# A minibinder for orotidine-5'-phosphate decarboxylase

The starting design is a 67-residue minibinder that lays a strand alongside a strand of its target, with a helix resting beside the pair. The target is orotidine-5'-phosphate decarboxylase from Pseudomonas, possibly just one domain of it.

Target sequence: MSACQSPIIVALDFPTREAALALADQLDPKLCRVKVGKELFTSCAAGIVETLRGKGFEVFLDLKFHDIPNTTAMAVKAAAEMGVWMVNVHCSGGLRMMAACRETLEAFSGPRPLLIGVTLRRTHPRRPQGLEPQADAEDLPLPG

Starting design: EFYFIDDDDDGKSVYVSFDNDDPRRLARMKKEMEKVLKQLPSKLELEGAELIPGGPFLILHFKLIPQ

This is the structural model for those sequences.
């Protein structure tokens, strides 16, 4: 059942389950998806993802996995097992890491999340030119 | 990248710069963002917005006022 066709993702970047759910409870899952990042996931672990999915939301698990290829692929597999809609990895981890993640999802028998790559982002103004992007979501073998 | 400008209008203006985007996709994203903003109480502040490069996705960041 696809609940959401909107391009909008609401970030639940809060330190506690209560704060995250206070926002999520005001949102219509048909009008947006939600993003769970490192702060909330570290505080709540997989339980928050299960709760949000039970409320009807598709979840972007934004942990930007970055490790040696097998470790990253196993993390991506674990995200798929949670039923998340989208998961990301850092492109700076390299092509072997990203290929391992793709291959793991190709072998996954359940619904597959979207897999996207994150390049380094500038926190200064509109000048991405200091660090060359290695890849983005469009360059991953499993684009959304 | 993303550029955020607070408008003096209702305090919920967001500017998003798209380097290579189709204008129709941008208009669709802005329209869908407005639907989400209408759901939310005025005590929530839109802190920023982030475009996922290459995809049709816009991430909205909110801050509760006051926490």
């Amino acid at each position: 059942m696809s609940a959401c066709q909107s391009p909008i993702i609401v970030a639940l970047d809060f330190p506690t389950r209560e704060a995250a759910l206070a926002l999520a409870d005001q949102l219509d899952p048909k009008l947006c998806r939600v993003k769970v990042g490192k702060e909330l996931f570290t505080s709540c672990a997989a339980g928050i993802v299960e709760t949000l999915r039970g409320k009807g939301f598709e979840v972007f698990l934004d942990l930007k996995f970055h490790d040696i290829p097998n470790t990253t692929a196993m993390a991506v597999k674990a995200a798929a097992e949670m039923g998340v809609w989208m998961v990301n990895v850092h492109c700076s981890g390299g092509l072997r890491m990203m290929a391992a993640c793709r291959e793991t999802l190709e072998a996954f028998s359940g619904p597959r999340p979207l897999l996207i790559g994150v390049t380094l982002r500038r926190t200064h103004p509109r000048r991405p030119q200091g660090l060359e992007p290695q890849a983005d979501a469009e360059d991953l073998p499993l684009p959304g | 990248e993303f550029y955020f400008i607070d408008d003096d209008d209702d305090g919920k203006s967001v500017y998003v710069s798209f380097d290579n985007d189709d204008p129709r996709r941008l208009a669709r994203m802005k329209k869908e963002m407005e639907k989400v903003l209408k759901q939310l109480p005025s005590k929530l502040e839109l802190e920023g917005a982030e475009l996922i490069p290459g995809g049709p996705f816009l991430i909205l960041h909110f801050k509760l006022i006051p926490q």

The binder's second strand, from Phe57 to Phe62, forms backbone hydrogen bonds with target Pro7, Ile9 and Ala11. Its helix covers target Pro7, Ile8 and Leu31, and the stretch that follows reaches target Leu23, Gln26 and Leu27.

Every structure and binding effect described here, however believable, comes from computation and has not been measured. Each candidate is built from the current lead, initially the starting design, and compared with it. Edits are always to the binder.

## The helix and the paired strand

What happens when Arg28, a helix residue hydrogen-bonded to the backbone of target Gln5, becomes Asn? Predicted affinity holds steady, and the current lead stays. The shorter Asn only grazes target Pro7, and in a shifted pose binder Ile59 leaves target Phe60. The hydrogen bond appears dispensable.

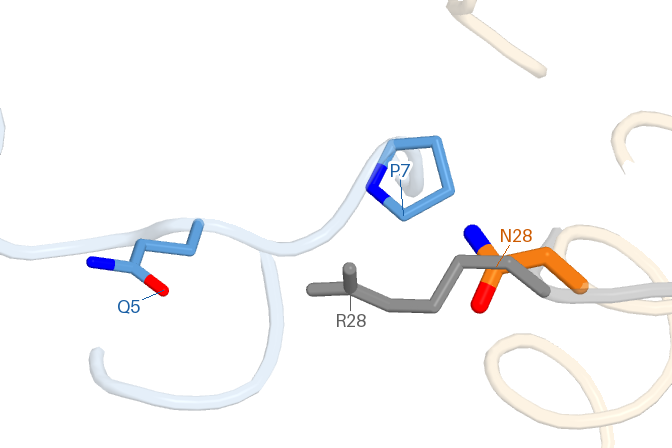
Arg28 to Asn near target Gln5 and Pro7, with the old side chain gray, the new one orange and target residues blue. Here and below, any dashes link polar atoms that lie close in one sampled model; some don't hold up in repeat predictions, and the text doesn't count them.

How does the paired strand respond to Leu58 to Thr with Phe62 to Trp? Leu58 bonds through its backbone to target Pro7 and Ile9 and lies against Ile8, while Phe62 meets target Val10 and Leu23. The pair is predicted to diminish binding sharply, and no reliable pose emerges. Thr may offer too little hydrophobic surface, or Trp too much bulk.

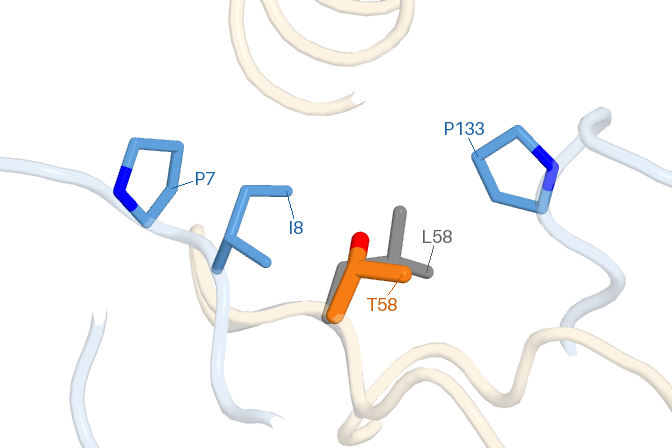
Leu58 to Thr beside target Pro7, Ile8 and Pro133.

What about Glu32 to Met, Glu50 to Trp and Phe62 to Lys together? Glu32 rests on target Pro7 and Ile8, Glu50 has no stable contact, and Phe62 covers target Val10 and Leu23. This candidate underperforms badly in silico and cannot be placed with confidence. Putting a charged Lys on a hydrophobic patch is a plausible cause, though the other edits may contribute.

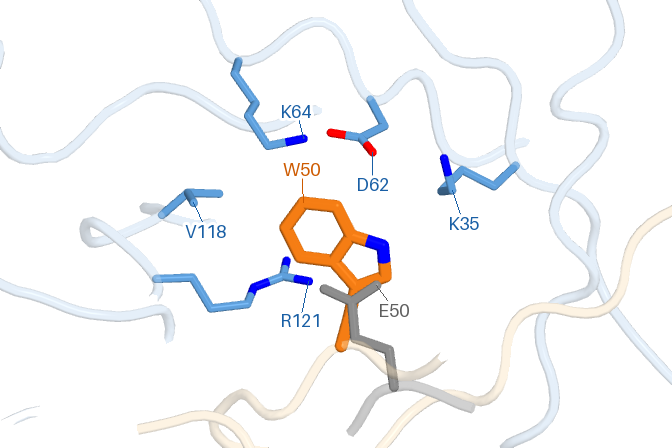
Glu50 to Trp, overlaid on the earlier pose, near target Lys35, Asp62, Lys64, Val118 and Arg121.

What does Glu32 to Asn do alone, at the helix position facing target Pro7 and Ile8? The candidate comes out level in the prediction and is not adopted. Asn keeps both contacts, and a shift brings binder Leu64 onto target Ala19. The negative charge seems unnecessary here.

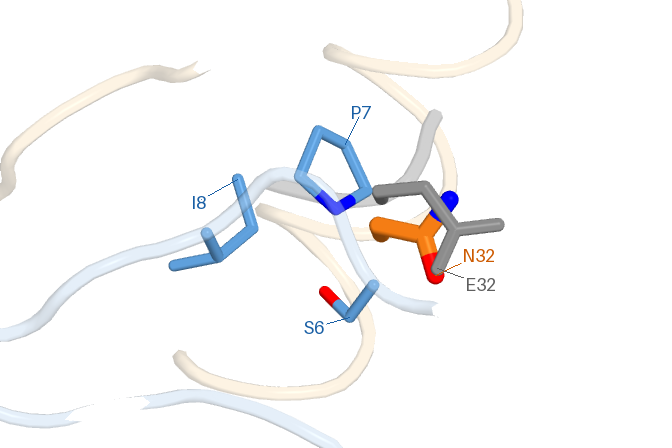
Glu32 to Asn beside target Ser6, Pro7 and Ile8.

What follows from Leu58 to Trp, where the strand pairs with the target and touches its Ile8? Predicted affinity decreases, and the binder has no dependable pose. Since this edit stands alone, it suggests that the large indole ring fits poorly where the two strands meet.

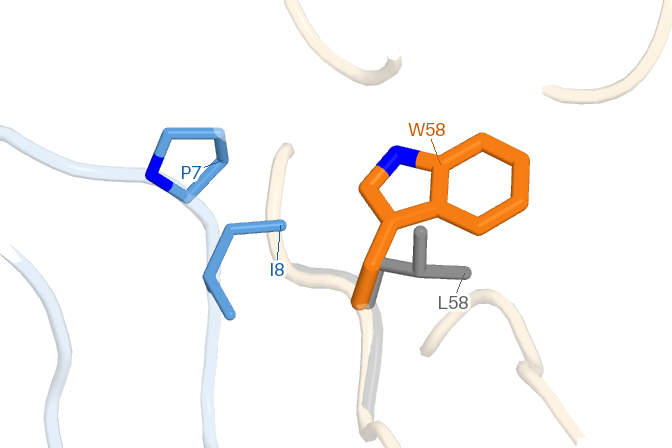
Leu58 to Trp beside target Pro7 and Ile8.

Do Glu34 to Arg and Leu37 to Val matter, when neither helix position has a lasting target contact? The pair is predicted to boost binding, and this candidate becomes the current lead. Neither new residue engages the target, but the pose shifts and binder Leu40 gains contact with target Leu23. The helix may settle differently, although the contacts do not reveal which edit is responsible.

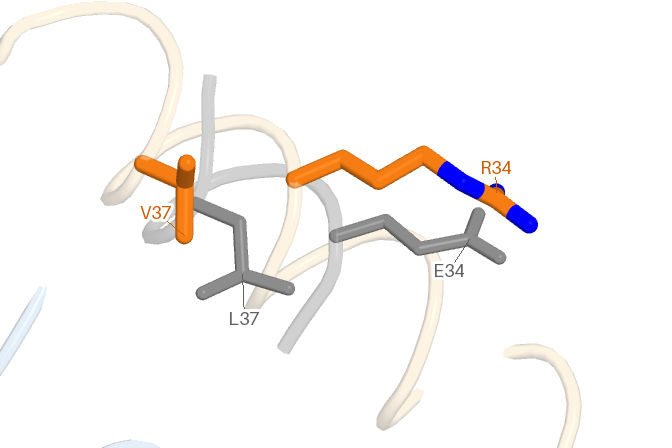
Glu34 to Arg and Leu37 to Val, with no target residue close enough to draw.

## The loops and the hydrophobic face

How does a candidate fare with Asp8 to Ser, Glu32 to Leu and Ile52 to Val? Asp8 is a loop residue with no steady partner, Glu32 touches target Pro7 and Ile8, and Ile52, on the first strand, meets target Phe60. The combination is computed to be unfavorable. In a different pose, Leu32 retains only target Pro7, while Ser8 brushes target Arg112 and Val52 brushes target Ile9. Lost packing may explain the decline.

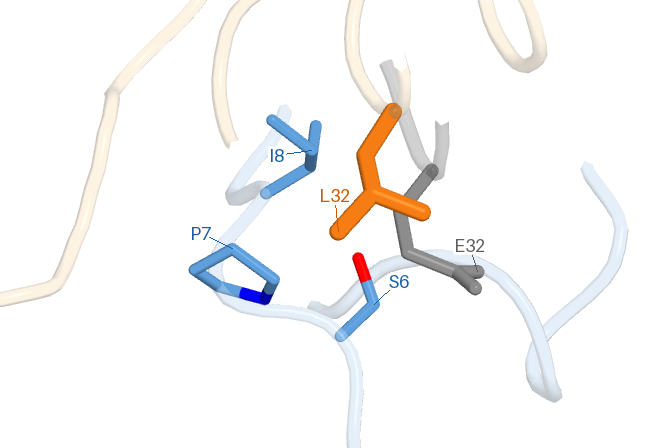
Glu32 to Leu beside target Ser6, Pro7 and Ile8.

And with Asp10 to Glu, Gln39 to Tyr and Leu58 to Phe? Asp10 has no regular contact, Gln39 skims target Gln26, Asp28 and Leu31, and Leu58 pairs with the target strand over its Ile8. This candidate comes out behind in the prediction. Glu10 stays free, Tyr39 meets target Leu31, and Phe58 keeps the backbone bonds while touching target Pro7 and Ile8. However, binder Met29, Lys35 and Leu40 lose target Pro7, Leu31 and Leu23, respectively. The added rings may displace the helix.

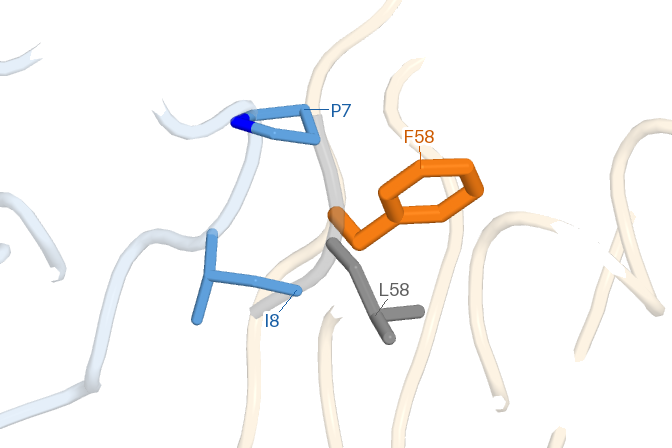
Leu58 to Phe beside target Pro7 and Ile8.

What if Leu58, still paired with the target strand and against its Ile8, changes to Ile? Predicted affinity is essentially unchanged, so Leu stays. Despite a shift in pose, Ile keeps the same bonds and packing. Alongside the earlier variants, this suggests that the position suits a medium-sized aliphatic side chain.

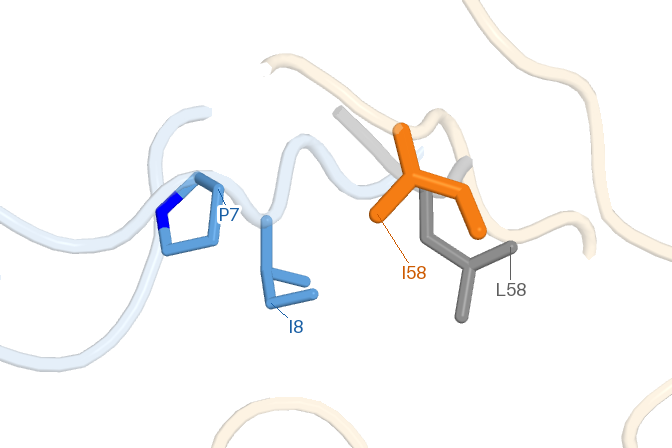
Leu58 to Ile beside target Pro7 and Ile8.

What comes of Lys12 to Glu, Glu32 to Asp and Glu50 to Arg? Of the old residues, only Glu32 consistently touches the target, at Pro7 and Ile8. The candidate underperforms in silico. Asp32 keeps those contacts, and the other two still have none. Binder Gln39 gains target Leu27, but Arg28 loses its hydrogen bond and Lys35 leaves target Leu31. No clear cause stands out, especially as losing that bond was tolerated before.

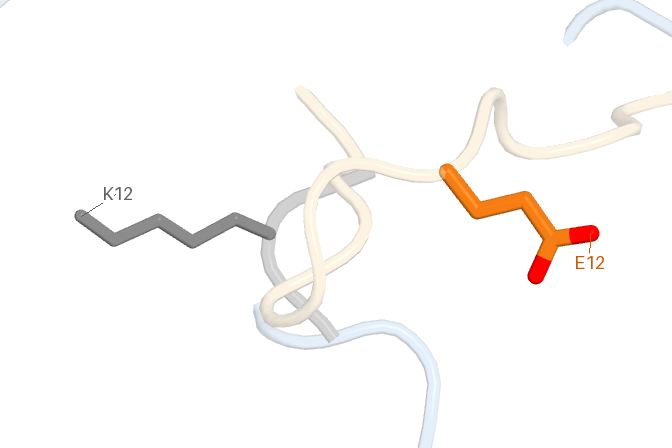
Lys12 to Glu, with the old binder overlaid on the new pose and no target residue close enough to draw.

What is the effect of Leu60 to Val, at a strand position that lies on target Ile8 and bonds to the backbone of Ile9 and Ala11? The edit is predicted to diminish binding. Val preserves these interactions and adds target Val10, while binder Gln39 picks up target Leu31. Yet binder Lys35 loses target Leu31, and Leu40 loses target Leu23. Leu's extra reach may help seat the neighboring helix and loop.

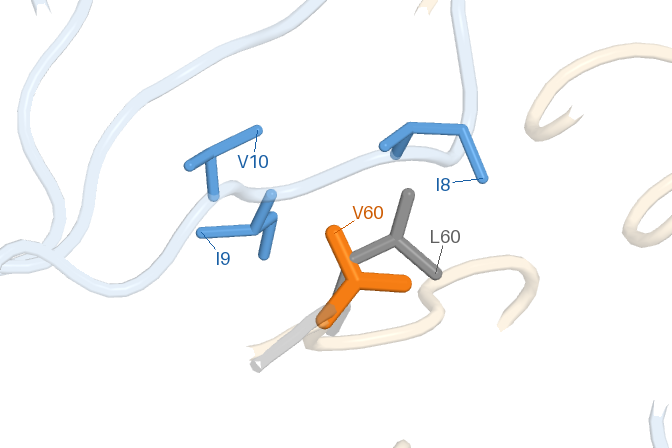
Leu60 to Val beside target Ile8, Ile9 and Val10.

How does the helix take Met29 to Trp with Val36 to Met? Met29 lies on target Pro7, and Val36 on target Ile8 and Leu31. Predicted affinity decreases. The binder adopts a different pose, with Trp29 still on target Pro7 and Met36 keeping target Ile8 but trading Leu31 for Cys32. Both replacements are larger, so one or both may crowd this face.

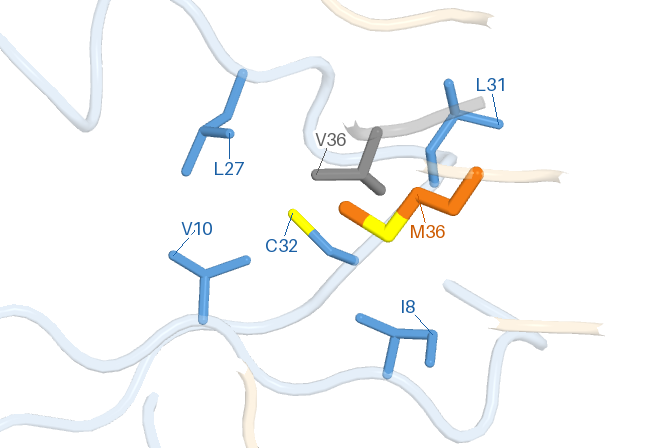
Val36 to Met among target Ile8, Val10, Leu27, Leu31 and Cys32.

What about Asp10 to Glu and Gly11 to Ala, in a loop where neither holds on to the target? The pair is computed to be neutral and is not carried forward. The pose shifts, but neither new residue finds a steady partner, so the loop appears to tolerate these modest changes.

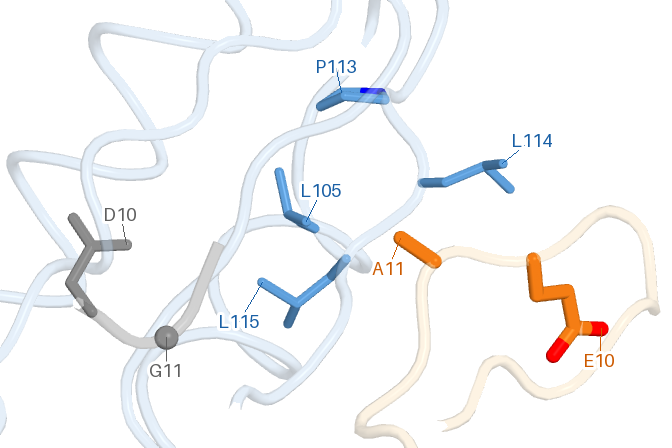
Asp10 to Glu and Gly11 to Ala near target Leu105, Pro113, Leu114 and Leu115, with the old binder overlaid on the new pose.

## The two strands and their surroundings

What results from Leu51 to Phe with Leu58 to Asn? Leu51 makes no persistent target contact, whereas Leu58 joins the strand pairing and covers target Ile8. The candidate comes out far behind in the prediction, without a trustworthy pose. Asn is polar and generally a poor strand former, so it probably suits position 58 badly, though Phe51 could share the blame.

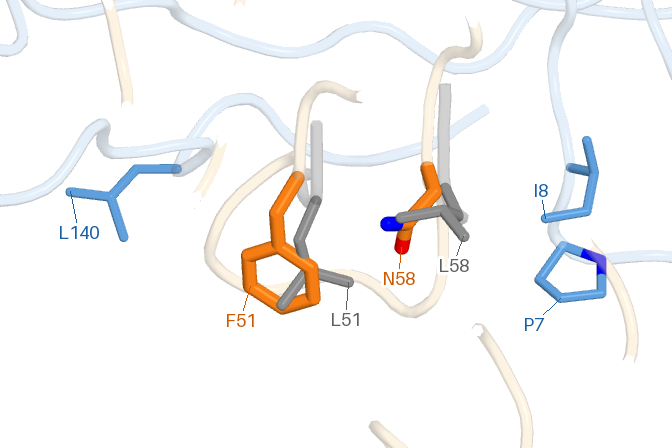
Leu51 to Phe and Leu58 to Asn, with target Pro7, Ile8 and Leu140.

How do Leu40 to Phe and Phe57 to Glu work together? Leu40 rests on target Leu23, Gln26 and Leu27, and Phe57 on target Pro7, Ile9 and Trp85. The pair is computed to be strongly unfavorable. Both replacements keep the same neighbors, while binder Gln39 takes over target Leu31 from Lys35. The likely problem is chemical, since a carboxylate pays to shed water against nonpolar residues, but Phe40 may also contribute.

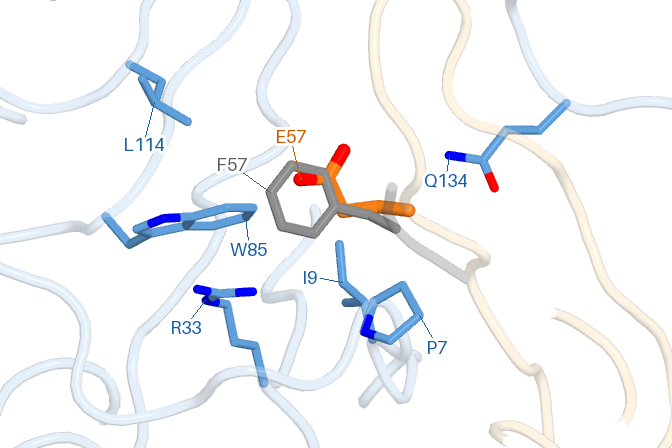
Phe57 to Glu among target Pro7, Ile9, Arg33, Trp85, Leu114 and Gln134.

What does Pro53 to Arg do, at a loop position with no settled target contact? It outperforms the current lead in silico and takes its place. The pose shifts and Arg53 lies near target Arg121, a pairing of like charges that does not explain the gain. Removing proline might let the loop relax.

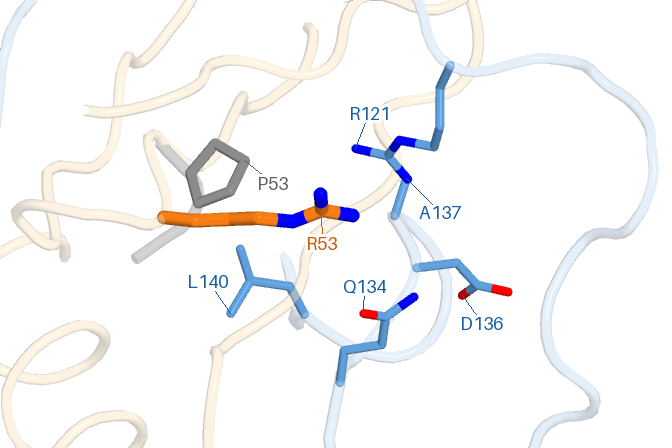
Pro53 to Arg near target Arg121, Gln134, Asp136, Ala137 and Leu140.

What happens with Asn20 to Gln, Gln39 to His and Leu44 to Phe? Asn20 has no stable contact, Gln39 is now hydrogen-bonded to the backbone of target Asp28, and Leu44 only grazes target Leu23 and Gln26. Predicted affinity increases, making this candidate the current lead. Gln20 and His39 have no steady partners, but Phe44 settles on target Ala22 and Leu23, and binder Phe62 also gains target Leu23. Binder Leu40 loses target Leu27, and Ile59 loses target Phe60. Fuller coverage of the target helix may outweigh the losses, though Phe44 is not tested alone.

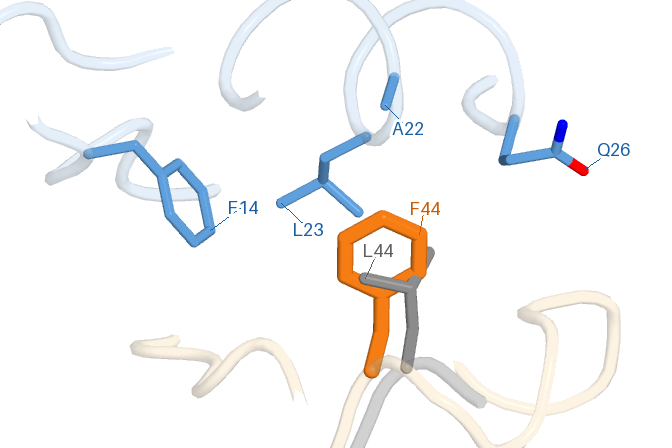
Leu44 to Phe among target Phe14, Ala22, Leu23 and Gln26.

Does Lys63 to Arg matter, at a second-strand position without a lasting target contact? The candidate ties in the prediction, and Lys stays. The pose shifts, but Arg also finds no partner, consistent with a like-for-like change outside the interface.

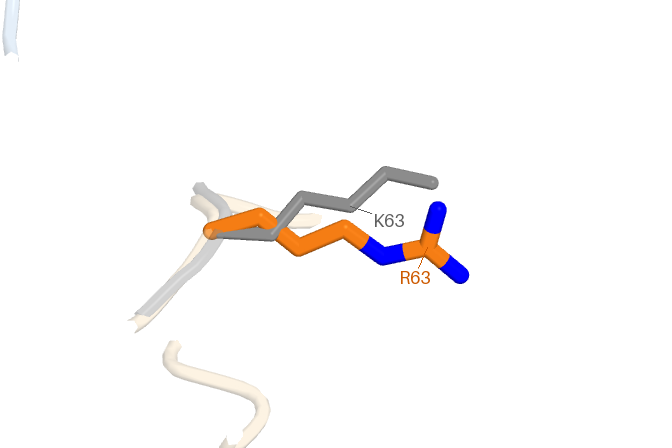
Lys63 to Arg, with no target residue close enough to draw.

## The whole interface

The best design overall carries Asn20 to Gln, Glu34 to Arg, Leu37 to Val, Gln39 to His, Leu44 to Phe and Pro53 to Arg. It comes out far ahead of the start in the prediction, with a confidently modelled interface.

Final design: EFYFIDDDDDGKSVYVSFDQDDPRRLARMKKEMRKVVKHLPSKFELEGAELIRGGPFLILHFKLIPQ

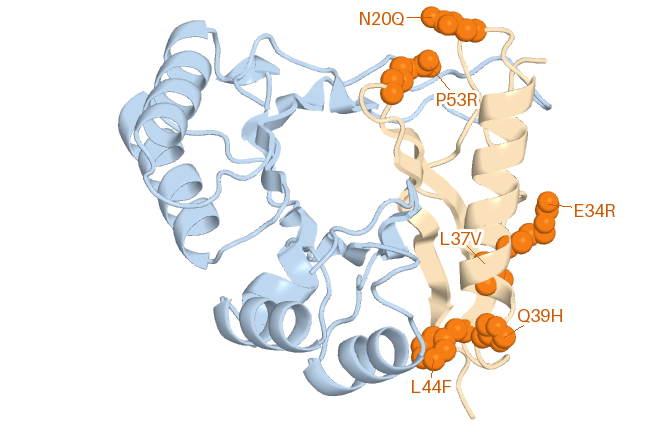
The final complex, with the target pale blue, the binder pale orange and side chains that differ from the start as orange spheres.

What does this target want from a binder? The predictions favor a strand paired with target Pro7, Ile9 and Ala11 and lined with hydrophobic side chains: Phe57 against target Trp85, Leu or Ile at 58 and Leu at 60 over target Ile8, and Phe62 on target Val10 and Leu23. Ile59 on target Ile9 and Lys35, and His61 bonded to target Asp13, complete the strand but go untested.

Beside it, the favored design keeps Met29 and Val36 on the helix, where Glu or Asn serves at 32, and covers target Leu23 with Leu40 and Phe44. Positions with no steady contact, such as 53, can matter too. The predictions argue against Trp at 58 and Val at 60. Less certainly, because those edits come in combinations, they also discourage Phe or polar residues at 58, charges at 57 or 62, and extra bulk at 29 and 36.